The target is a PASTA domain-containing protein from Bacillota.

Target sequence, possibly a single domain: MDDIIDGLPETTNGKGVARNFESTGDFEQTIRDFDALNPIDVKEIQTKYGSGKVGKLSDGTTVVARPGSTTGGATLEIRVSNRKVYKIRY

Starting nanobody, numbered sequentially along the chain: EVQVVESGGGLVQPGGSLRLSCAASGFTSDYYIEIIAWYRQAPGNQHERVAIIFYDGSTKYRDSVKGRFTISRDNAKNTGYLQMNSLKSEDTAVYYCATELTPLTDDYGSQDYWGQGTQVTVSS

Backbone model:
Amino acid sequence: MDDIIDGLPETTNGKGVARNFESTGDFEQTIRDFDALNPIDVKEIQTKYGSGKVGKLSDGTTVVARPGSTTGGATLEIRVSNRKVYKIRY
Amino acid sequence: EVQVVESGGGLVQPGGSLRLSCAASGFTSDYYIEIIAWYRQAPGNQHERVAIIFYDGSTKYRDSVKGRFTISRDNAKNTGYLQMNSLKSEDTAVYYCATELTPLTDDYGSQDYWGQGTQVTVSS
């Protein structure tokens, strides 16, 4: 978990439920980062921006990759719990 | 049904001010509005991001509006605001509010909703 956000600048103040980080690339990079987490039970999802993916990590973490978002680009959402969420904005 | 409704657009002279509002409703307590963003689109142009505010109050602004526009939110009312001061003709566009609803459960990803837009026209 911490490795995927290591070195990324954070937009949020780090004290909220959801922490937002900036990365470079597009949805292809988003998918590469999703795959690098080795999720299981991977399913395709439909979003208003196109097809994305959802999966689970071995510790129960939910991972979601979307091709677009309110920040303008693709997003990798990492849900460790309902109170601990990381979002990487591409 | 989740609804996002913008208001406060209009016609104003250069140097004038407008305040846009974005009200979100129709979602359950399983979600909260993590992000409120304002986008704008002038005819013939792509959508451009104007300002973002996160639930914790963190903000980002397009460089061309810094110092003139202020985004804010009232989390209790599920409403965001864009105070636009020192308006210029190049600010003329349809302004759209976008919201990102983040679930408070671990079963679902975030969902985004956009309003229909409100026209802002800056003309002498």

All structures and binding effects here are computed rather than measured, so experiments might show something different.

How does changing the binder's S to H at position 110 affect recognition of the target?

Predicted recognition looks essentially the same, so the starting design is kept. In CDR3, serine hydrogen-bonds to the target's E77 and K87. Histidine preserves both side-chain bonds and rests against target R66 and K87, but the binder's E100 and D112 lose their salt bridges to R66. The gains and losses may roughly cancel.

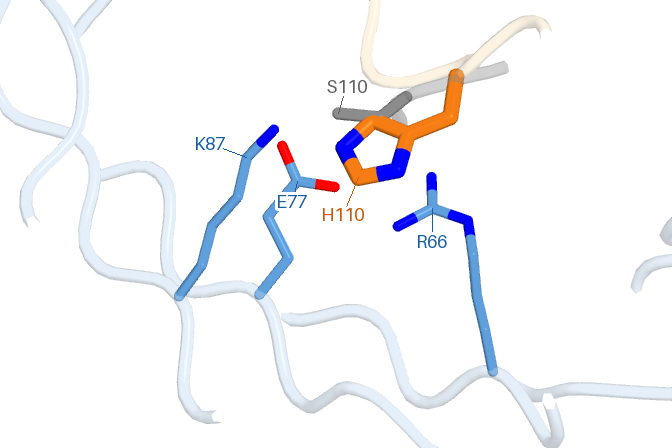
S to H at position 110, with the old side chain in gray, the new one in orange and target R66, E77 and K87 in blue. Only one of the repeated predictions is pictured each time, with dashes for its possible hydrogen bonds; the discussion ignores those that don't recur across predictions.

Would a mutant with E to H at position 100 and Y to F at position 108 bind better or worse than the starting design?

Far worse, the prediction says. In CDR3, the binder's E100 forms salt bridges with target R66, K87 and R89, while its Y108 only grazes target R79. The mutant cannot be placed reliably on the target, so its contacts are unknown. Taking an acid away from that positive cluster is the likelier cause, though the substitutions are not tested separately.

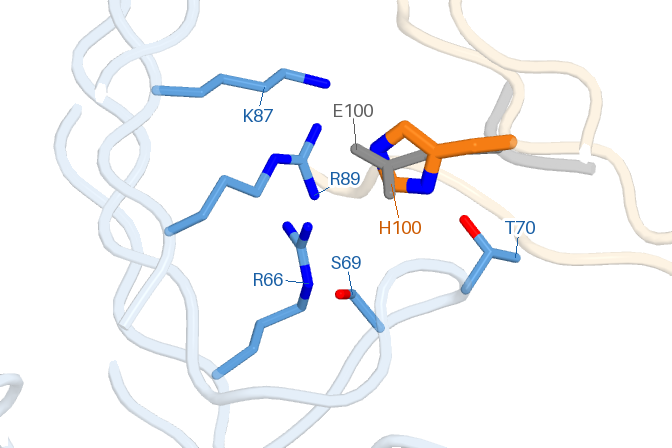
E to H at position 100, with target R66, S69, T70, K87 and R89.

Does the binder gain or lose affinity with G to Y at position 109?

It gains predicted affinity, and this mutant becomes the best design so far. The CDR3 glycine has no side chain and hardly reaches the target's E77. Tyrosine lies against target I45 and V64, two nonpolar strand residues. Covering this patch with an aromatic ring probably explains the gain.

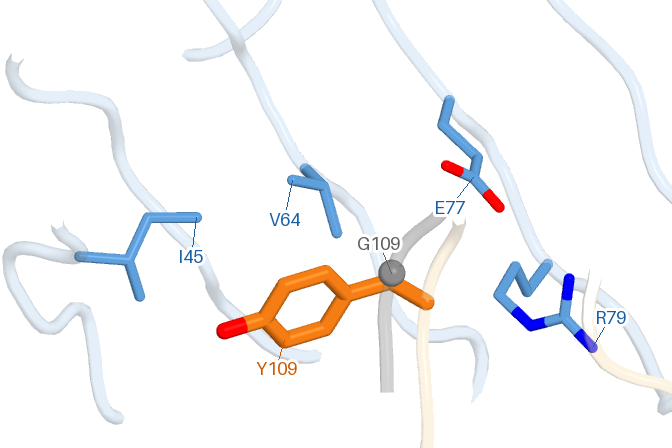
G to Y at position 109, with target I45, V64, E77 and R79.

Is D to N at position 56 predicted to strengthen or weaken binding?

It is predicted to weaken it, so aspartate stays. This CDR2 residue sits against the target's T12 and N13 and hydrogen-bonds to the N13 backbone. Asparagine bonds instead to the T12 backbone and the N13 side chain, and the binder's E34 loses touch with target A18. Although similar in size, the neutral amide seems to suit this loop less well.

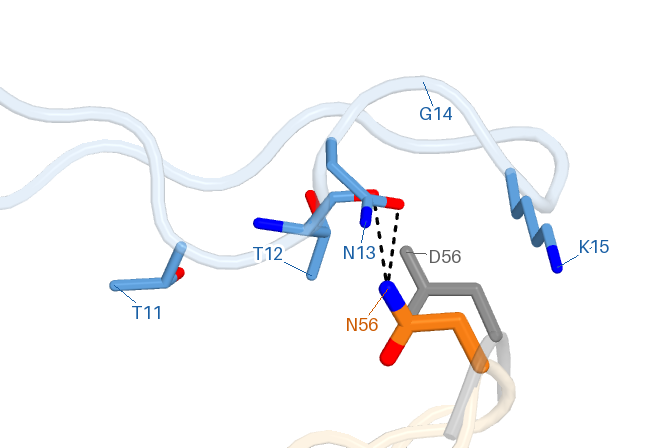
D to N at position 56, beside the target's T11 through K15.

With E to D at position 34, I to V at position 35 and A to G at position 98, does the binder still hold on as well?

Yes, it is predicted to hold on even better, and all three substitutions are carried forward. In CDR1, the shorter D34 keeps the hydrogen bond to target N20 and the salt bridge to K87, and adds a bridge to R89. The binder's V35 settles against target T71, which isoleucine only brushed. Position 98, in CDR3, stays at the fringe of target T70. Smaller side chains may allow a closer fit, but this mutant cannot show which matters most.

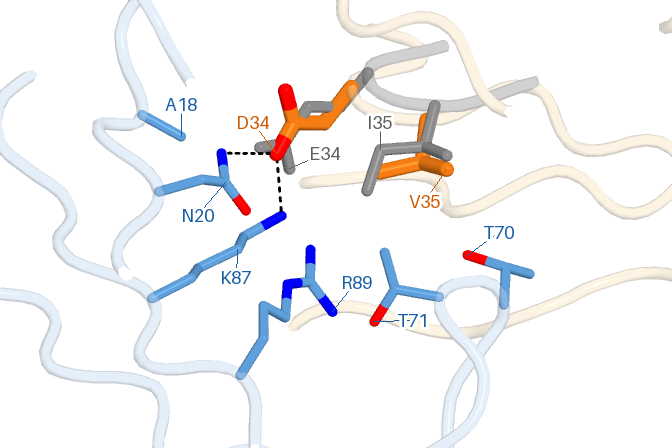
E to D at position 34 and I to V at position 35, with target A18, N20, T70, T71, K87 and R89.

Suppose we introduce Y to I at position 32 and S to N at position 58. What happens to binding?

Predicted binding increases, making this the best design so far. The local contacts do not explain why. In CDR1, position 32 gives up contact with target V17 and a hydrogen bond to the A18 backbone, while in CDR2, position 58 loses its bond to the target's T11 backbone. The benefit may be indirect, since the binder's V35 and E100 gain contacts with target T70, and its T102 now rests against target K87.

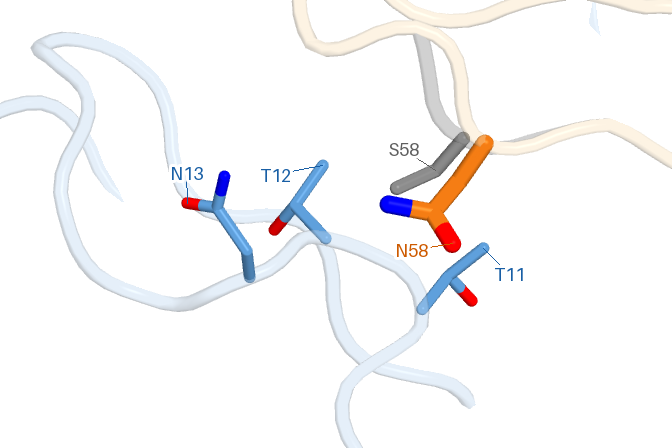
S to N at position 58, with target T11, T12 and N13.

What do D to W at position 56 and S to Q at position 110 do to recognition?

Predicted recognition suffers badly, and both are dropped. Tryptophan leans on target G16 in place of aspartate's hold on T12 and N13. Glutamine finds no lasting partner where serine bonded to target E77 and K87. Both sites exchange a short polar side chain for a larger one and lose hydrogen bonds, so either could be responsible.

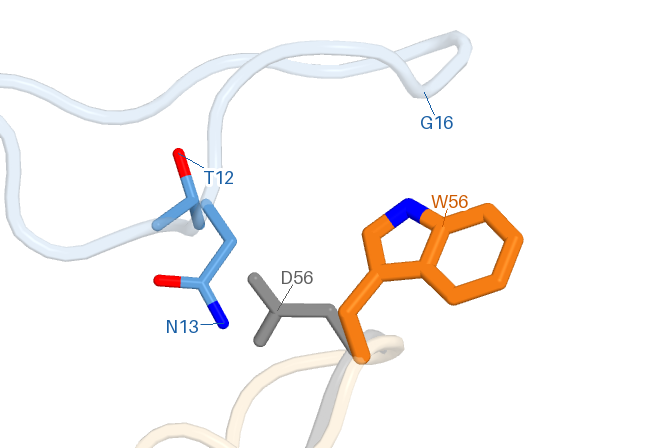
D to W at position 56, with target T12, N13 and G16.

Would N to S at position 58, E to G at position 100 and D to N at position 107 give better or worse binding than the best design so far?

Much worse, according to the model. The restored serine hydrogen-bonds to target N13, and position 107 in CDR3 has no stable contact in either form. Glycine at 100, however, removes the salt bridges to target R66, K87 and R89 and the bond to T70, and the binder shifts on the target. As with histidine there, losing the negative charge is the leading suspect.

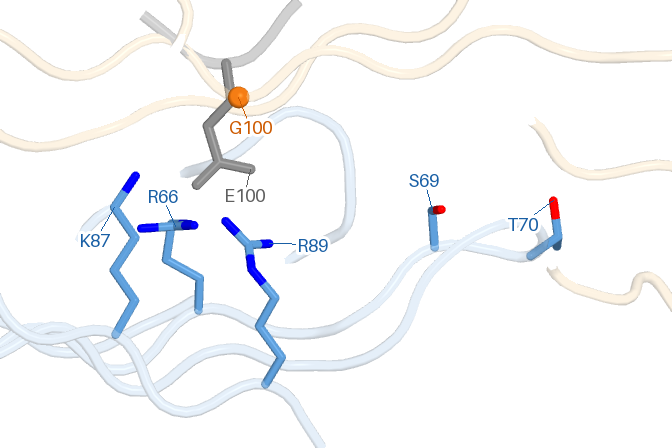
E to G at position 100, with target R66, S69, T70, K87 and R89.

Is affinity gained or lost with T to E at position 102 and Y to G at position 109?

A great deal of predicted affinity is lost. In CDR3, threonine touches target V85 and hydrogen-bonds to K87. Glutamate makes salt bridges to target R79 and K87 but also comes close to the negatively charged E77. Meanwhile, glycine gives up the ring's contact with target I45 and V64. Repulsion and lost nonpolar contact plausibly outweigh the new bridges.

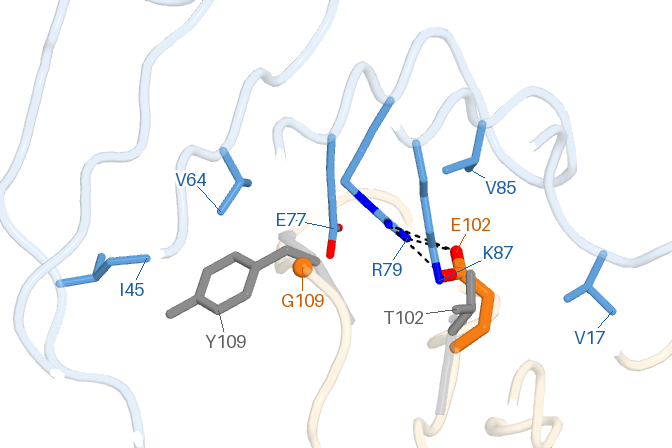
T to E at position 102 and Y to G at position 109, with target I45, V64, E77, R79, V85 and K87.

Is reverting D to E at position 34 expected to strengthen or weaken binding?

It is expected to weaken it. Glutamate keeps the hydrogen bond to target N20 but loses aspartate's salt bridges to K87 and R89 and its contact with A18. Because this substitution comes alone and preserves the charge, it points to side-chain length: the shorter acid appears to place its charge better.

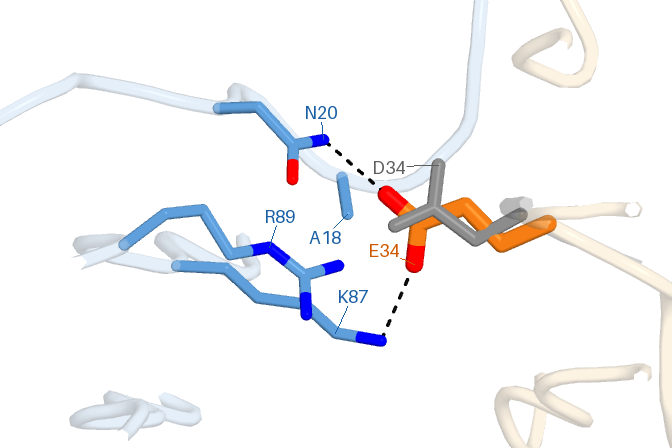
D to E at position 34, with target A18, N20, K87 and R89.

Does a mutant with F to Q at position 54 and G to A at position 98 hold the target as well as before?

No, it is modelled to hold on less well. The CDR2 phenylalanine spreads across target T11, T12, N20 and T71. Glutamine hydrogen-bonds to T11 and N20 but covers less of that surface. Alanine at 98, like glycine, scarcely meets target T70. The new bonds seem a poor trade for the ring, although an indirect effect of alanine remains possible.

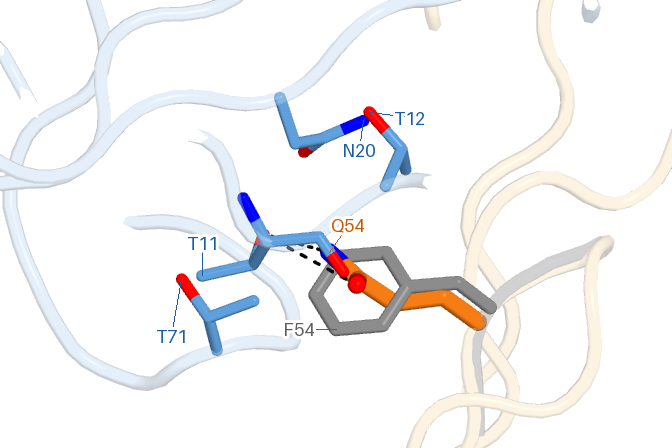
F to Q at position 54, with target T11, T12, N20 and T71.

What happens to binding with D to Y at position 56, N to H at position 58 and S to Y at position 110?

Computed binding decreases sharply. The binder's Y56 lies against target K15 and G16, without aspartate's bond to the N13 backbone, and its H58 touches target T11. Tyrosine at 110 meets target R66 but forfeits the bonds to E77 and K87. Histidine kept bonds to both and was tolerated, so hydrogen bonding may matter more than size at 110.

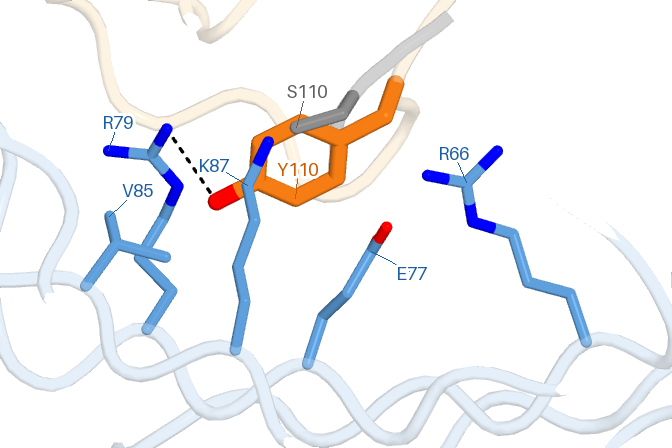
S to Y at position 110, with target R66, E77, R79, V85 and K87.

How is recognition affected by F to Q at position 54 together with T to Q at position 102?

Recognition suffers greatly in the prediction. The binder's Q54 offers only a hydrogen bond to target N20 in place of the ring's broad contact. Its Q102 still engages target V85 and K87 and adds a bond to the V17 backbone. The missing ring probably contributes, but the contacts do not clearly explain why this mutant fares so poorly.

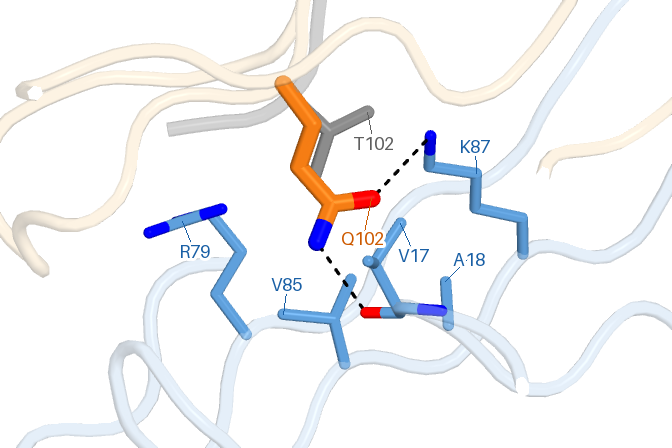
T to Q at position 102, with target V17, A18, R79, V85 and K87.

Would D to N at position 56 with L to Y at position 104 bind better or worse than the best design so far?

Worse, by prediction. Asparagine still touches target T12 but loses the bond to the N13 backbone. In CDR3, tyrosine keeps leucine's contact with target V17 and extends to R83. Asparagine at 56 is unfavorable on its own, so it may account for the decline, leaving the tyrosine's effect uncertain.

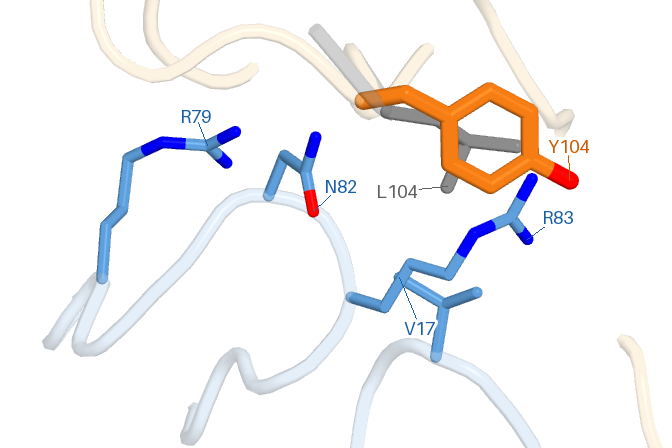
L to Y at position 104, with target V17, R79, N82 and R83.

Does a mutant with S to R at position 110 and D to G at position 112 gain or lose affinity?

It loses predicted affinity heavily. The CDR3 aspartate forms a salt bridge with target R66 and hydrogen bonds with K48, Y49 and T70, all of which vanish with glycine. Arginine replaces none of serine's bonds to target E77 and K87. Together the substitutions also make the loop more positive, which probably suits this basic surface poorly.

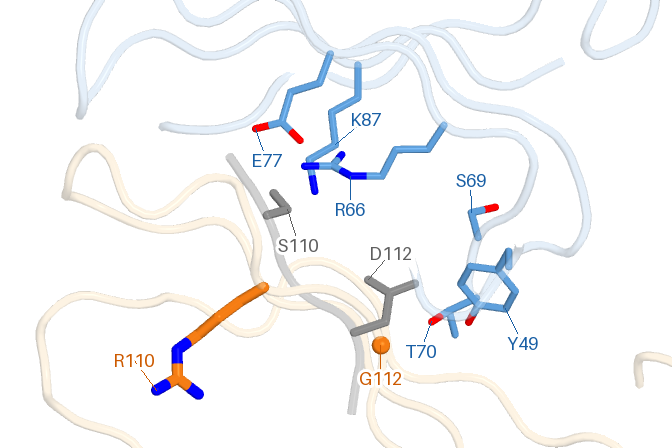
D to G at position 112 and S to R at position 110, with target Y49, R66, T70, E77 and K87.

Are D to Q at position 34 and Y to E at position 109 predicted to strengthen or weaken binding?

They are predicted to weaken it greatly. Neutral glutamine retains contact with target A18 but loses the salt bridges to K87 and R89 and the bond to N20. Glutamate finds no stable contact where tyrosine covered target I45 and V64. The pair removes a charge from a basic site and puts one by a nonpolar patch, and both moves probably hurt.

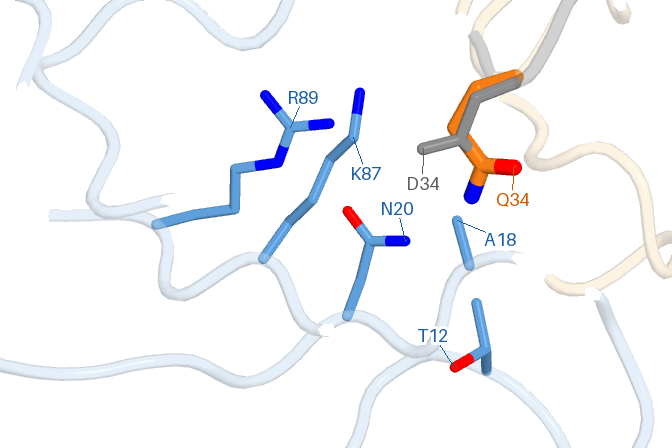
D to Q at position 34, with target T12, A18, N20, K87 and R89.

After T to N at position 102 and Y to S at position 109, does the binder keep its hold?

No, its modelled hold is much weaker. Asparagine hydrogen-bonds to target R79 and K87 but loses threonine's snug contact with V85. Serine appears too small to reach target I45 and V64. Like the glycine and glutamate mutants at 109, this suggests that the patch needs covering, though position 102 may share the blame.

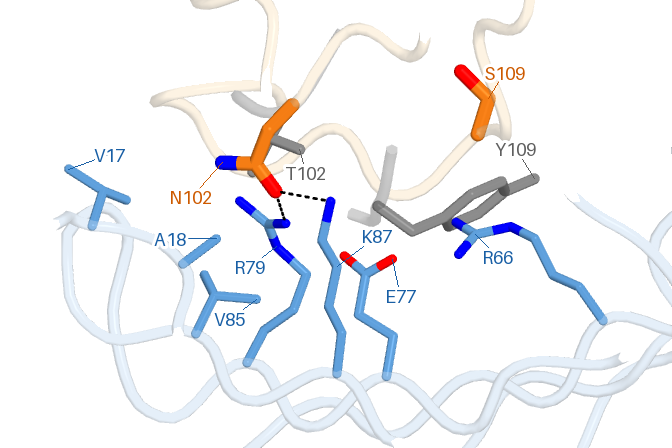
T to N at position 102 and Y to S at position 109, with target R66, E77, R79, V85 and K87.

Suppose we introduce F to N at position 54, D to H at position 106 and Y to W at position 108. What happens to binding?

Predicted binding falls steeply, and the mutant is set aside. Of the phenylalanine's target partners, asparagine keeps only T12. In CDR3, histidine gains bonds to target T62 and N82 and contact with R79 and S81, where aspartate hardly engaged. Tryptophan preserves tyrosine's backbone bond to target R79. The added contacts apparently cannot offset the damage, most plausibly the loss of the ring at 54.

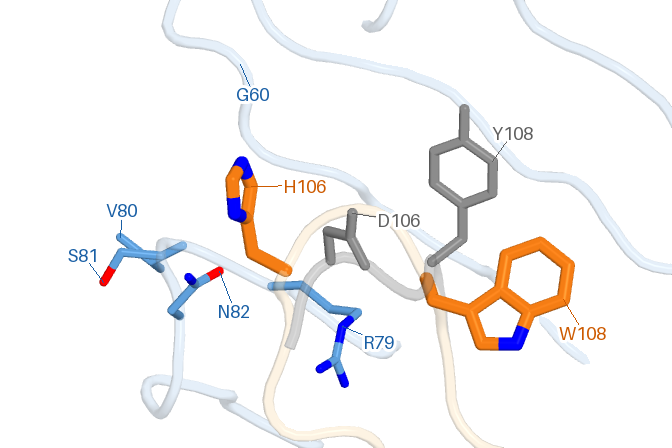
D to H at position 106 and Y to W at position 108, with the old binder laid onto the new pose, beside target G60, R79, V80, S81 and N82.

Which design comes out best overall?

It carries Y to I at position 32, E to D at 34, I to V at 35, S to N at 58, A to G at 98 and G to Y at 109. It is predicted to bind far better than the starting design, and its interface is modelled with confidence.

Final sequence: EVQVVESGGGLVQPGGSLRLSCAASGFTSDYIIDVIAWYRQAPGNQHERVAIIFYDGNTKYRDSVKGRFTISRDNAKNTGYLQMNSLKSEDTAVYYCGTELTPLTDDYYSQDYWGQGTQVTVSS

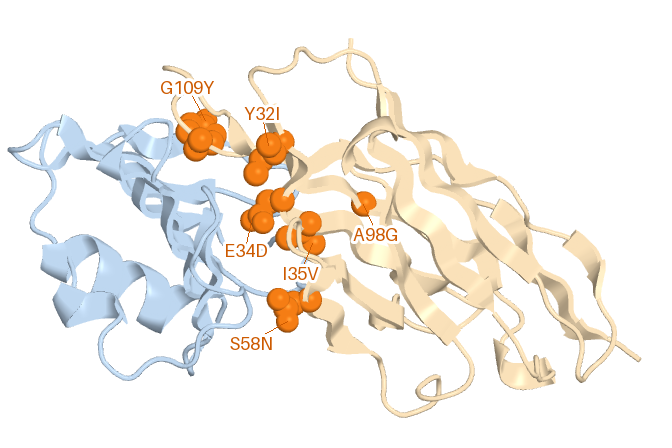
The whole final complex, with the target in pale blue, the binder in pale orange and side chains that differ from the start as orange spheres.

What does this target want from a binder?

The predictions favor acids facing the target's R66, K87 and R89, supplied by the binder's D34, E100 and D112, with the shorter acid preferred at 34. They favor aromatic rings at binder position 109, over target I45 and V64, and probably at 54, across target T11, T12, N20 and T71.

Compact polar side chains complete the modelled fit: binder D56 at target T12 and N13, binder T102 at target V85 and K87, and binder S110 at target E77 and K87, where histidine also serves. The binder's V35, A37, Y39 and I52 surround the target's T70 and T71, though none is tested alone.

The predictions argue against neutralizing those acids, replacing the rings with small or flexible polar side chains, adding bulk that breaks hydrogen bonds at 56 or 110, and bringing another acid close to target E77. The evidence is firmest at binder positions 34, 56 and 109, where single substitutions change the predicted outcome.